Antibody Fv variants against a Serratia DUF3850 domain-containing protein

The site on this Serratia DUF3850 domain-containing protein posed a mixed chemical problem. Its strands placed acidic side chains beside a tryptophan, a tyrosine and an arginine, while the adjoining loops offered glycines and their exposed backbone. A binder had to cover nonpolar surface while leaving the nearby charges paired or solvated.

Target sequence: MSHELKILPEFFNAVISGHKKAEIRKADRLFSAGDELWLREWTVKNGYTGRDVYRVITHVADLMGYAPGYVMLSIEAEIKGVSCQ

Starting Fv: VH: QVQLQQSGPRLVRPSQTLSLTCAISGDSVSSNNVIWSWIRQSPSRGLEWLGRTYYKDSGNNDYAVSVKSRITVNPDTSRNQFTLQLNSVTPEDTALYYCARSDPTDYPHAFHYWGQGTLVTVSS VL: QSALTQPASVSGSPGQSITISCTGTSSKVSYIRRVTWYQQHPDKAPKVLLYYGSKRASGVSSRFSGSKSGNTASLTISGLQAEDQADYHCSSFGSGTELVFGGGTKLTVL

Computed backbone of the complex, before any changes:
Amino acid sequence: MSHELKILPEFFNAVISGHKKAEIRKADRLFSAGDELWLREWTVKNGYTGRDVYRVITHVADLMGYAPGYVMLSIEAEIKGVSCQ
Amino acid sequence: QVQLQQSGPRLVRPSQTLSLTCAISGDSVSSNNVIWSWIRQSPSRGLEWLGRTYYKDSGNNDYAVSVKSRITVNPDTSRNQFTLQLNSVTPEDTALYYCARSDPTDYPHAFHYWGQGTLVTVSS
Amino acid sequence: QSALTQPASVSGSPGQSITISCTGTSSKVSYIRRVTWYQQHPDKAPKVLLYYGSKRASGVSSRFSGSKSGNTASLTISGLQAEDQADYHCSSFGSGTELVFGGGTKLTVL
Repeated sequence: MSHELKILPEFFNAVISGHKKAEIRKADRLFSAGDELWLREWTVKNGYTGRDVYRVITHVADLMGYAPGYVMLSIEAEIKGVSCQ
Repeated sequence: QVQLQQSGPRLVRPSQTLSLTCAISGDSVSSNNVIWSWIRQSPSRGLEWLGRTYYKDSGNNDYAVSVKSRITVNPDTSRNQFTLQLNSVTPEDTALYYCARSDPTDYPHAFHYWGQGTLVTVSS
Repeated sequence: QSALTQPASVSGSPGQSITISCTGTSSKVSYIRRVTWYQQHPDKAPKVLLYYGSKRASGVSSRFSGSKSGNTASLTISGLQAEDQADYHCSSFGSGTELVFGGGTKLTVL
């Protein structure tokens, strides 16, 4: 499963640098470990910039106690220990 | 209809700068949400992506690691074109060079429009 | 060593189905589901056939289809025709935003 998500430039830069390893997203769809995130850099003023990056979800945490209706997605640049998904 | 027309030299000496031009018709180099790229092809290495420019965000150009220290891609709105500049060339830079266009709102890694190609030989 | 491996050549007869593979290396896991396939005739620029693994570009015959299994993407050409004789390239991502191509596959139609 591949999920297309908009990401603001500050957070995009943090992801590609390797410093940002998680995404907090509204649970408006089913996110599962092994799924792909297609993170597309996007601005309110100009729309998509054309920069993008792909990450794999390694873990999904339900944030019921902290932010109901949201999940925290642990992400990595490469699939580890998951073959044939 | 978008068309990309390339121009530039066929022979460049080692250590010189390779400069190629891609003229655009049917679109504008300054169009919002369009990505302009350079790709080269050689018998020994096949197709190699070199870099891309996002005209509106040219400060965030992406370049292949193998050429990052030597490459610049620049748009030119006055002539509706974009250029490749590759510094300090060696015979390993001999290749057929292509310019290409992709749409960031669809799939920016699919090059639907290509120039005709420019064969560049780097030799003494 | 390329991050994407393709066979150097494949061949088939008119009317047959053939498959061209594109495999990511184990040391650099590529997202094979996002492969773009190109067809290139001699002295011509590459032409997009499929993108995002299996979506056909405008005007591309349904004889061209894409699939994946494990770390391998496959281009299948059914009902092989003489004009399908060409080079075929796959592309996908390295780490980050850098694009990589496979080494290319020469298809011969006999």

All structures and binding effects were computed with a model, and none was measured. Numbering is sequential along each chain; binder residues carry the prefix VH or VL, and unprefixed residues belong to the target. Initially, VH covered the T49–R51 loop along with W38, R40 and D52, while VL lay around Y54 and E36. Each mutant was made from and compared with the current lead, beginning with the starting Fv.

1. VH N33I and VL V29Y altered two peripheral residues, which had grazed N46–Y48 and E78, respectively. Predicted binding was essentially unchanged, and neither mutation was kept. The isoleucine only brushed N46 and the tyrosine E78, although VH N32 gained a hydrogen bond to N46. The added nonpolar surface probably remained mostly unburied.

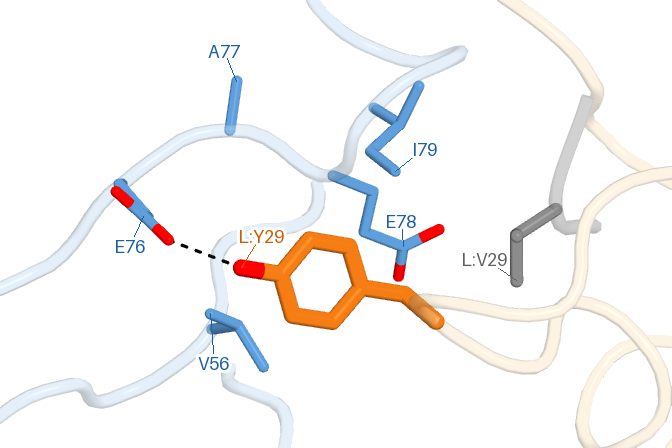
VL V29Y near target V56, E78 and I79, with the old binder overlaid on the new pose (old side chain gray, new orange, target residues blue). Throughout, dashed lines are the polar contacts of just the one model drawn; the text goes by what most predictions agree on, which may be fewer bonds.

2. VL R34F replaced a CDR-L1 arginine that had formed a salt bridge with E36 and rested against Y54. The mutation was computed to be roughly neutral and was not retained. In a shifted pose, the phenylalanine lay against W38 and Y54, and VL R33 also reached Y54. These contacts may have offset the lost ion pair.

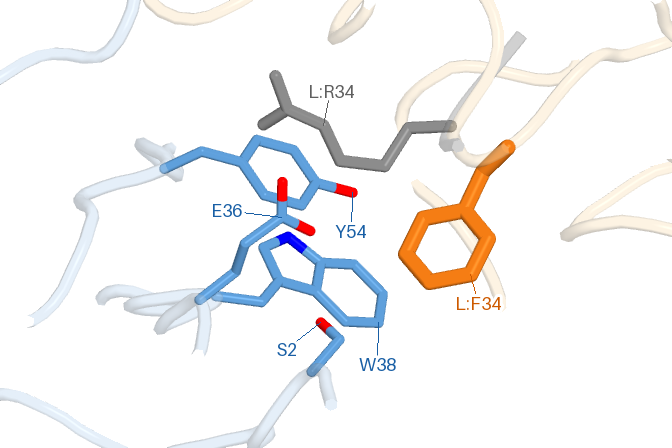
VL R34F with target S2, E36, W38 and Y54.

3. VH D106Y was combined with VL Y31V. The aspartate had skimmed R40, and the tyrosine had covered Y54, V56 and I79. The modelled interface held about level, so the starting Fv remained the current lead. VH Y106 stayed marginal and VL V31 made no lasting contact, but the pose moved, bringing VH N32 to N46 and VL R33 to S2, possibly in compensation.

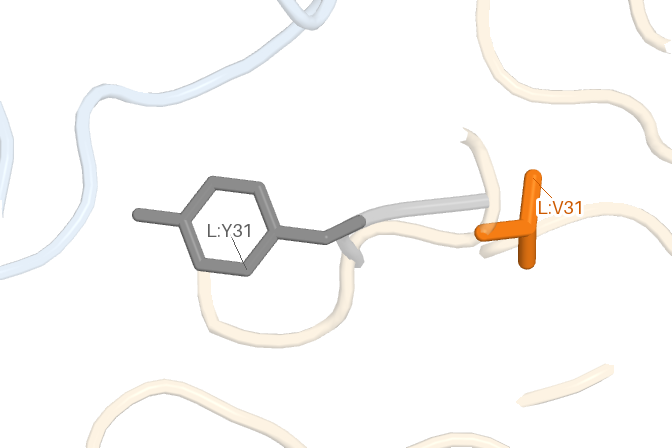
VL Y31V, with the old binder overlaid on the new pose and no target residue near enough to draw.

4. VH Y107L exchanged the CDR-H3 tyrosine that had leaned on W38. This mutant was a poorer predicted binder and was dropped. It could not be placed reliably on the target, leaving its contacts unknown. A flat aromatic ring plausibly suited the tryptophan better than a branched aliphatic chain did.

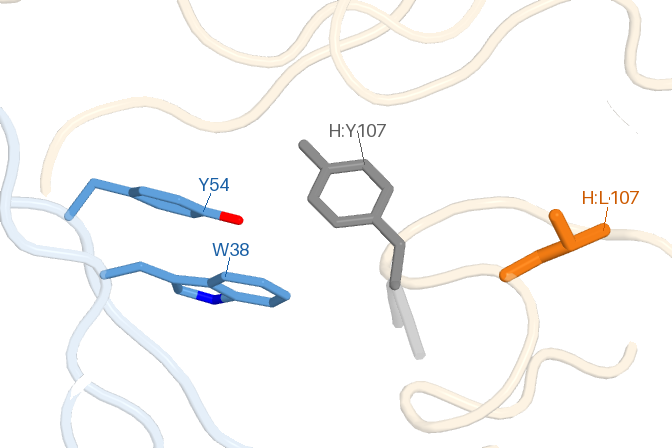
VH Y107L, overlaid on the earlier pose, with target W38 and Y54.

5. VL S30R and VL F93R replaced a serine with no persistent target contact and a phenylalanine that had lain against Y54. Predicted binding was improved, and the mutant became the current lead. In a shifted pose, VL R30 formed a salt bridge with E36 and a backbone hydrogen bond with E78. VL R93 kept the Y54 contact while adding a salt bridge to D52 and a hydrogen bond to its backbone, and VL Y52 gained a hydrogen bond to E4. Charge complementarity probably helped, although neither arginine was introduced alone.

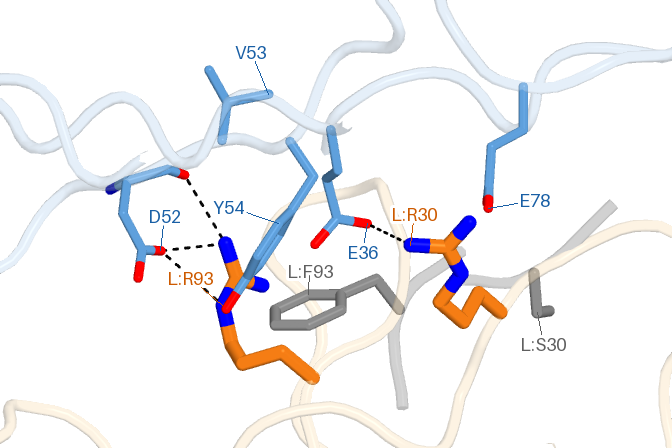
VL S30R and VL F93R with target E36, D52, Y54 and E78.

6. VH I35Y and VL R93H changed the isoleucine over G50 and the arginine engaging D52 and Y54. The modelled interface deteriorated sharply, and the pair was discarded. No dependable pose emerged. Tyrosine may have crowded the glycine loop, or the shorter, largely neutral histidine may have failed to pair with D52.

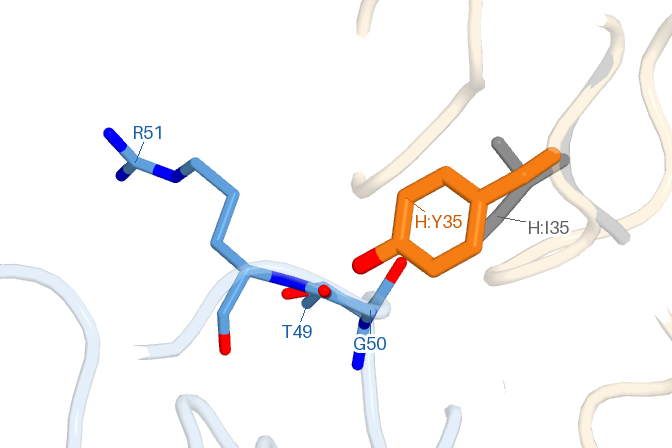
VH I35Y, overlaid on the earlier pose, with target T49, G50 and R51.

7. VH P108N accompanied VL S95Y. The proline had sat against G50, whereas the serine had only fringed V53–R55 and E78. The combination was computed to be strongly unfavorable and was set aside. Its binding geometry was unresolved, so a loosened CDR-H3 and excess bulk in CDR-L3 both remained conjectures.

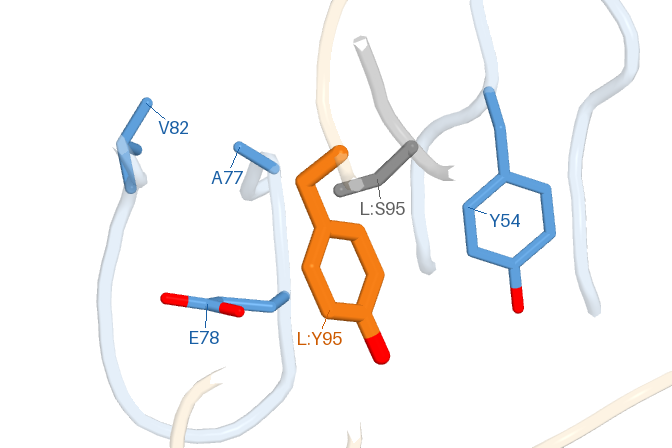
VL S95Y with target Y54, A77, E78 and V82.

8. VH Y54A removed a ring that had covered G50 and R51, and VL R93Y replaced the arginine at D52 and target Y54. Predicted binding was reduced, and the current lead stood. The alanine made no stable contact. VL Y93 still met target Y54 and hydrogen-bonded to W38 and D52, but lacked the salt bridge, and the altered pose also separated VL R30 from E36. Lost packing, lost charge pairing or both could have been responsible.

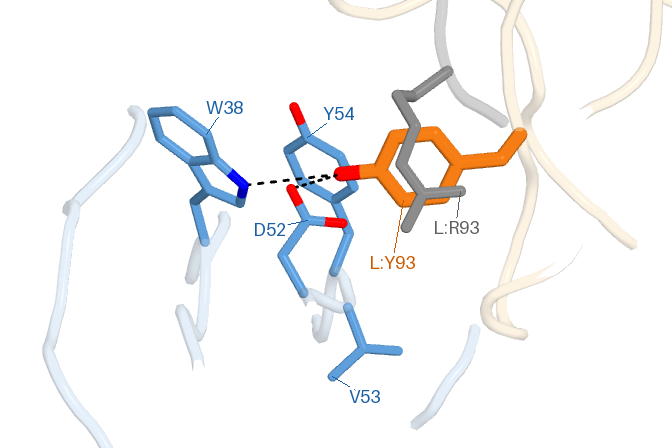
VL R93Y with target W38, D52, V53 and Y54.

9. VH T105S and VL G94A each changed one methyl group. The threonine had made glancing contact with R40 and Y48, and the glycine with Y54. The mutant was a better predicted binder and took over as the current lead. VH S105 only brushed Y48, and VL A94 had no regular partner. As the pose adjusted, VH P104 regained a contact with G50 lost in mutant 5, while VL R30 gave up its E36 salt bridge. The mutated residues' contacts did not explain the gain, which may have reflected loop conformation.

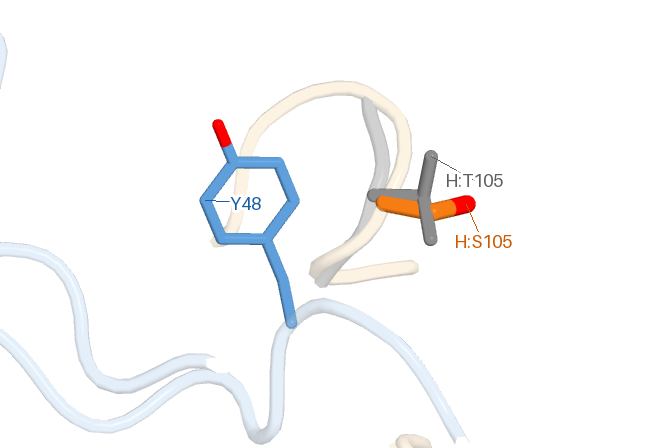
VH T105S with target Y48.

10. VH D106P replaced the CDR-H3 aspartate lying at the edge of R40. The modelled interface improved, and the mutation was carried into the current lead. The proline's backbone hydrogen-bonded to R40. Because tyrosine had made no such bond in mutant 3, proline's restricted geometry may have helped to orient the carbonyl.

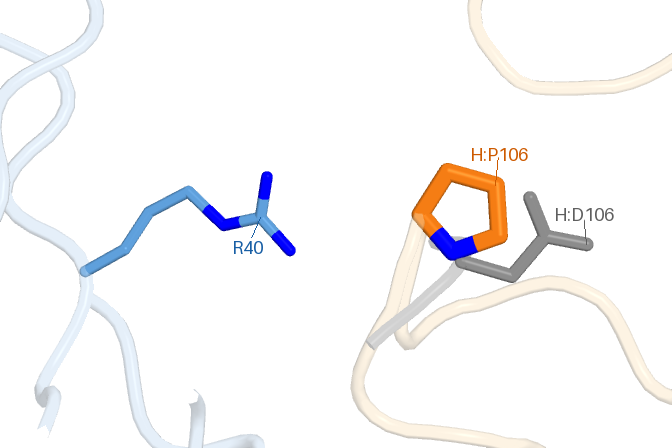
VH D106P with target R40.

11. VH Y54L and VL R30S altered the tyrosine over G50 and R51 and the arginine that by then lay along I79 and G81. Predicted binding was greatly reduced, and neither was kept. In a displaced pose, the leucine met T49 instead, the serine merely grazed E78 and K80, and both VH I35 and VH P104 left G50. Poorer coverage of two target loops probably outweighed a new hydrogen bond from VH R52 to the G50 backbone.

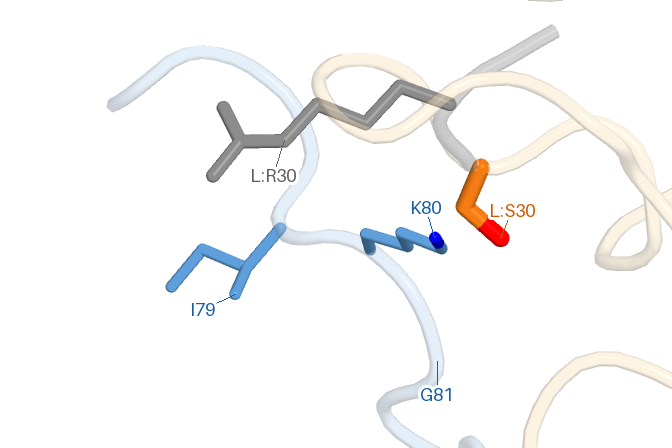
VL R30S with target I79, K80 and G81, the old binder overlaid on the new pose.

12. VL Y31D changed a tyrosine that, in the current lead, only skirted E36 and E78. The mutation was computed to be highly unfavorable and was rejected. The aspartate contacted and hydrogen-bonded to Y54, but the pose shifted and VL R33 lost its Y54 contact and E78 salt bridge. Valine had been tolerated here in the different background of mutant 3, suggesting that negative charge near the glutamates mattered more than loss of the ring.

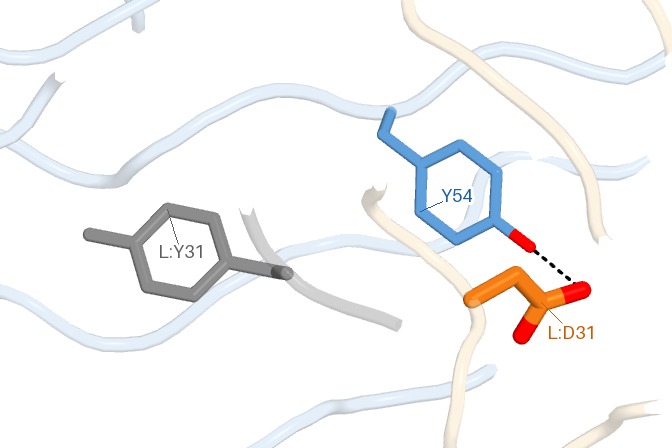
VL Y31D with target Y54, the old binder overlaid on the new pose.

13. VH P106E and VH P108L replaced two prolines, the first bonded through its backbone to R40 and the second seated on G50. The result was a much poorer predicted binder, which was not pursued. The leucine still reached G50, but the glutamate found no consistent partner, and packing was lost between VH I35 and G50 and between VH H109 and D52. One or both prolines probably maintained the shape of CDR-H3.

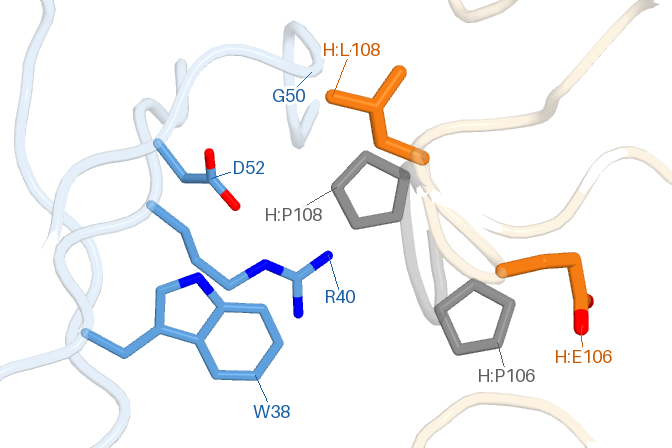
VH P106E and VH P108L with target W38, R40, G50 and D52.

14. VL R30I, made alone, replaced the arginine alongside I79 and G81. The modelled interface deteriorated markedly, so the arginine stayed. Isoleucine made only slight contact with K80. Despite some new contacts elsewhere, the shifted pose broke those of VL R33 with Y54, VL R34 with W38 and VL Y52 with E4. Arginine's reach, its charge or both appeared to help position VL.

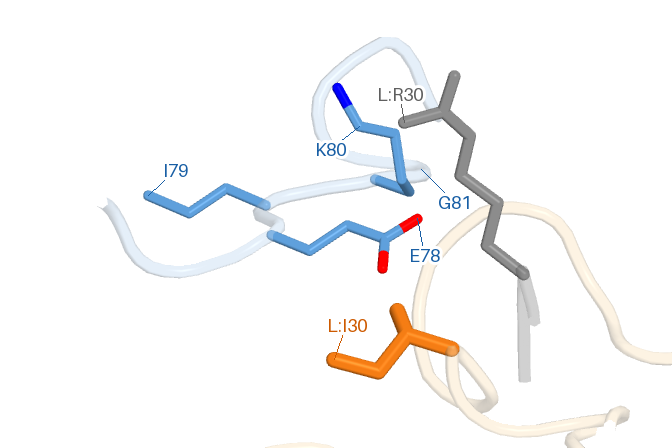
VL R30I with target E78, I79, K80 and G81.

15. VH H109Y was paired with VL R33I. The histidine had hydrogen-bonded to D52, while the arginine had rested on Y54 and formed salt bridges with E36 and E78. Predicted binding was severely reduced, leaving the current lead in place. The tyrosine preserved the D52 interactions, whereas the isoleucine only brushed S2. The missing salt bridges were the likelier cause, but the mutations were not separated, and VH P108 also moved from G50 to W38.

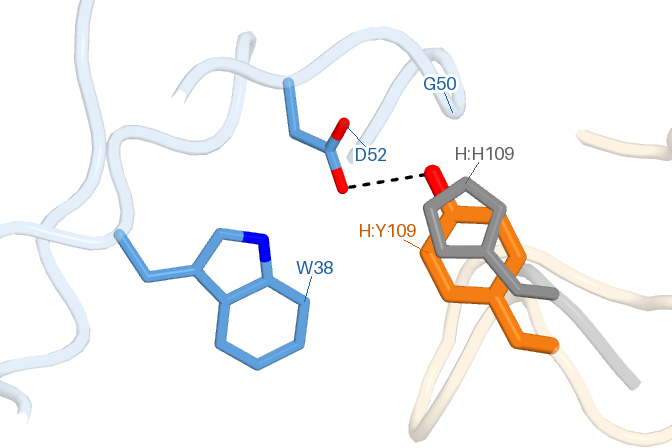
VH H109Y with target W38, G50 and D52.

16. VH Y54S and VH N60Y changed two CDR-H2 residues, the tyrosine against G50 and R51 and the asparagine against R51. Together they were computed to be unfavorable and were not adopted. The serine lost touch with the target, VH Y60 kept the R51 contact, and VH R52 hydrogen-bonded to the G50 backbone. A ring at VH 60 apparently could not substitute for one at VH 54.

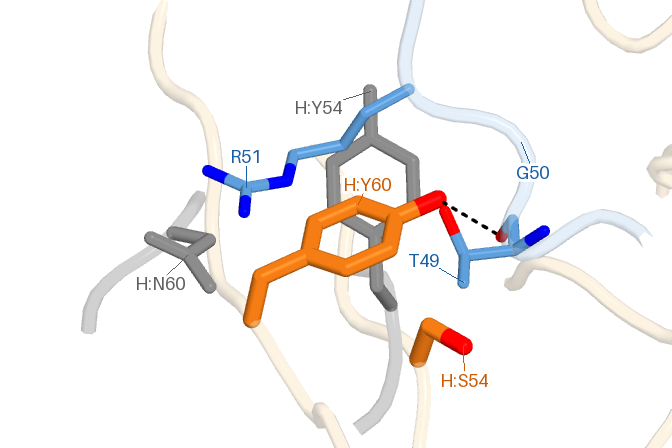
VH Y54S and VH N60Y with target T49, G50 and R51.

17. VH I35L and VL Y52N replaced the isoleucine on G50 and a CDR-L2 tyrosine that had flanked W38 and hydrogen-bonded to E4. This mutant was a poorer predicted binder, and the current lead was retained. The leucine only skimmed T49 and G50, and the asparagine scarcely reached W38 and made no bond to E4. Either loss may have outweighed the hydrogen bond gained between VH N32 and N46.

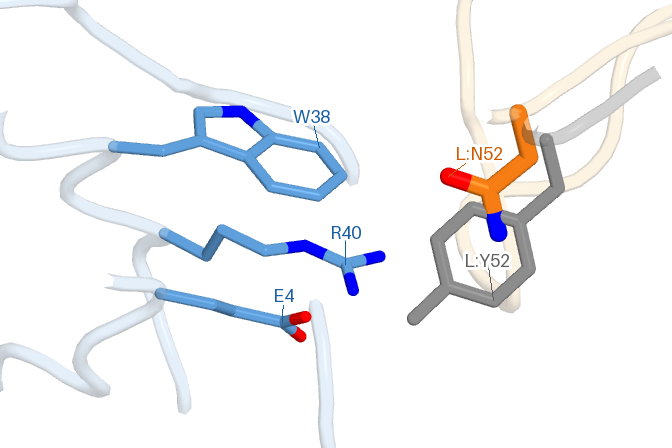
VL Y52N with target E4, W38 and R40.

The best design overall was mutant 10, which carried VH T105S, VH D106P, VL S30R, VL F93R and VL G94A. It was a far better predicted binder than the starting Fv, although its interface was modelled with only moderate confidence.

Final Fv: VH: QVQLQQSGPRLVRPSQTLSLTCAISGDSVSSNNVIWSWIRQSPSRGLEWLGRTYYKDSGNNDYAVSVKSRITVNPDTSRNQFTLQLNSVTPEDTALYYCARSDPSPYPHAFHYWGQGTLVTVSS VL: QSALTQPASVSGSPGQSITISCTGTSSKVRYIRRVTWYQQHPDKAPKVLLYYGSKRASGVSSRFSGSKSGNTASLTISGLQAEDQADYHCSSRASGTELVFGGGTKLTVL

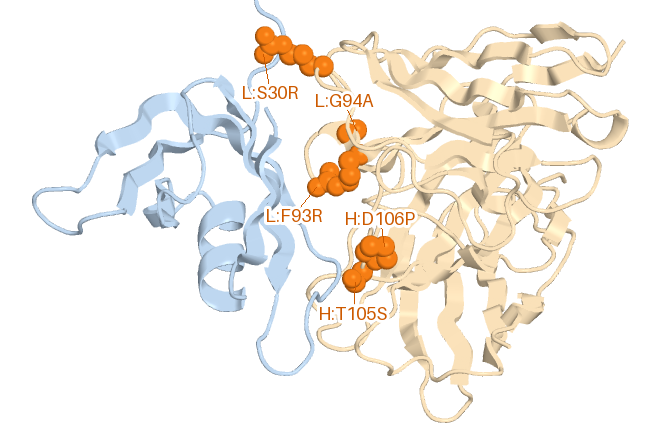
The final complex, with the target pale blue, the binder pale orange and side chains that differ from the start as orange spheres.

On the acidic surface, the predictions favored long, positively charged side chains that could also cover aromatic residues. VL R93 paired with D52 and VL R33 with E36 and E78, both lying against Y54, while VL R30 extended to I79 and G81. VL R34 met E4 and W38, although phenylalanine had served about as well in the starting Fv. Rings were preferred at VH Y107 against W38 and, on evidence from paired mutations only, at VH Y54 over G50 and R51 and at VL Y52 beside W38 and E4.

Around R40 and G50, the predictions favored a close fit and a constrained CDR-H3. VH P104 and VH P106 presented backbone to R40, VH I35 and VH P108 covered G50, and VH H109 hydrogen-bonded to nearby D52. They disfavored an acidic residue at VL 31, a shorter, uncharged one at VL 30 and leucine at VH 107. Less directly, they also argued against replacing the CDR-H3 prolines, VH I35 or the arginines at VL 33 and VL 93.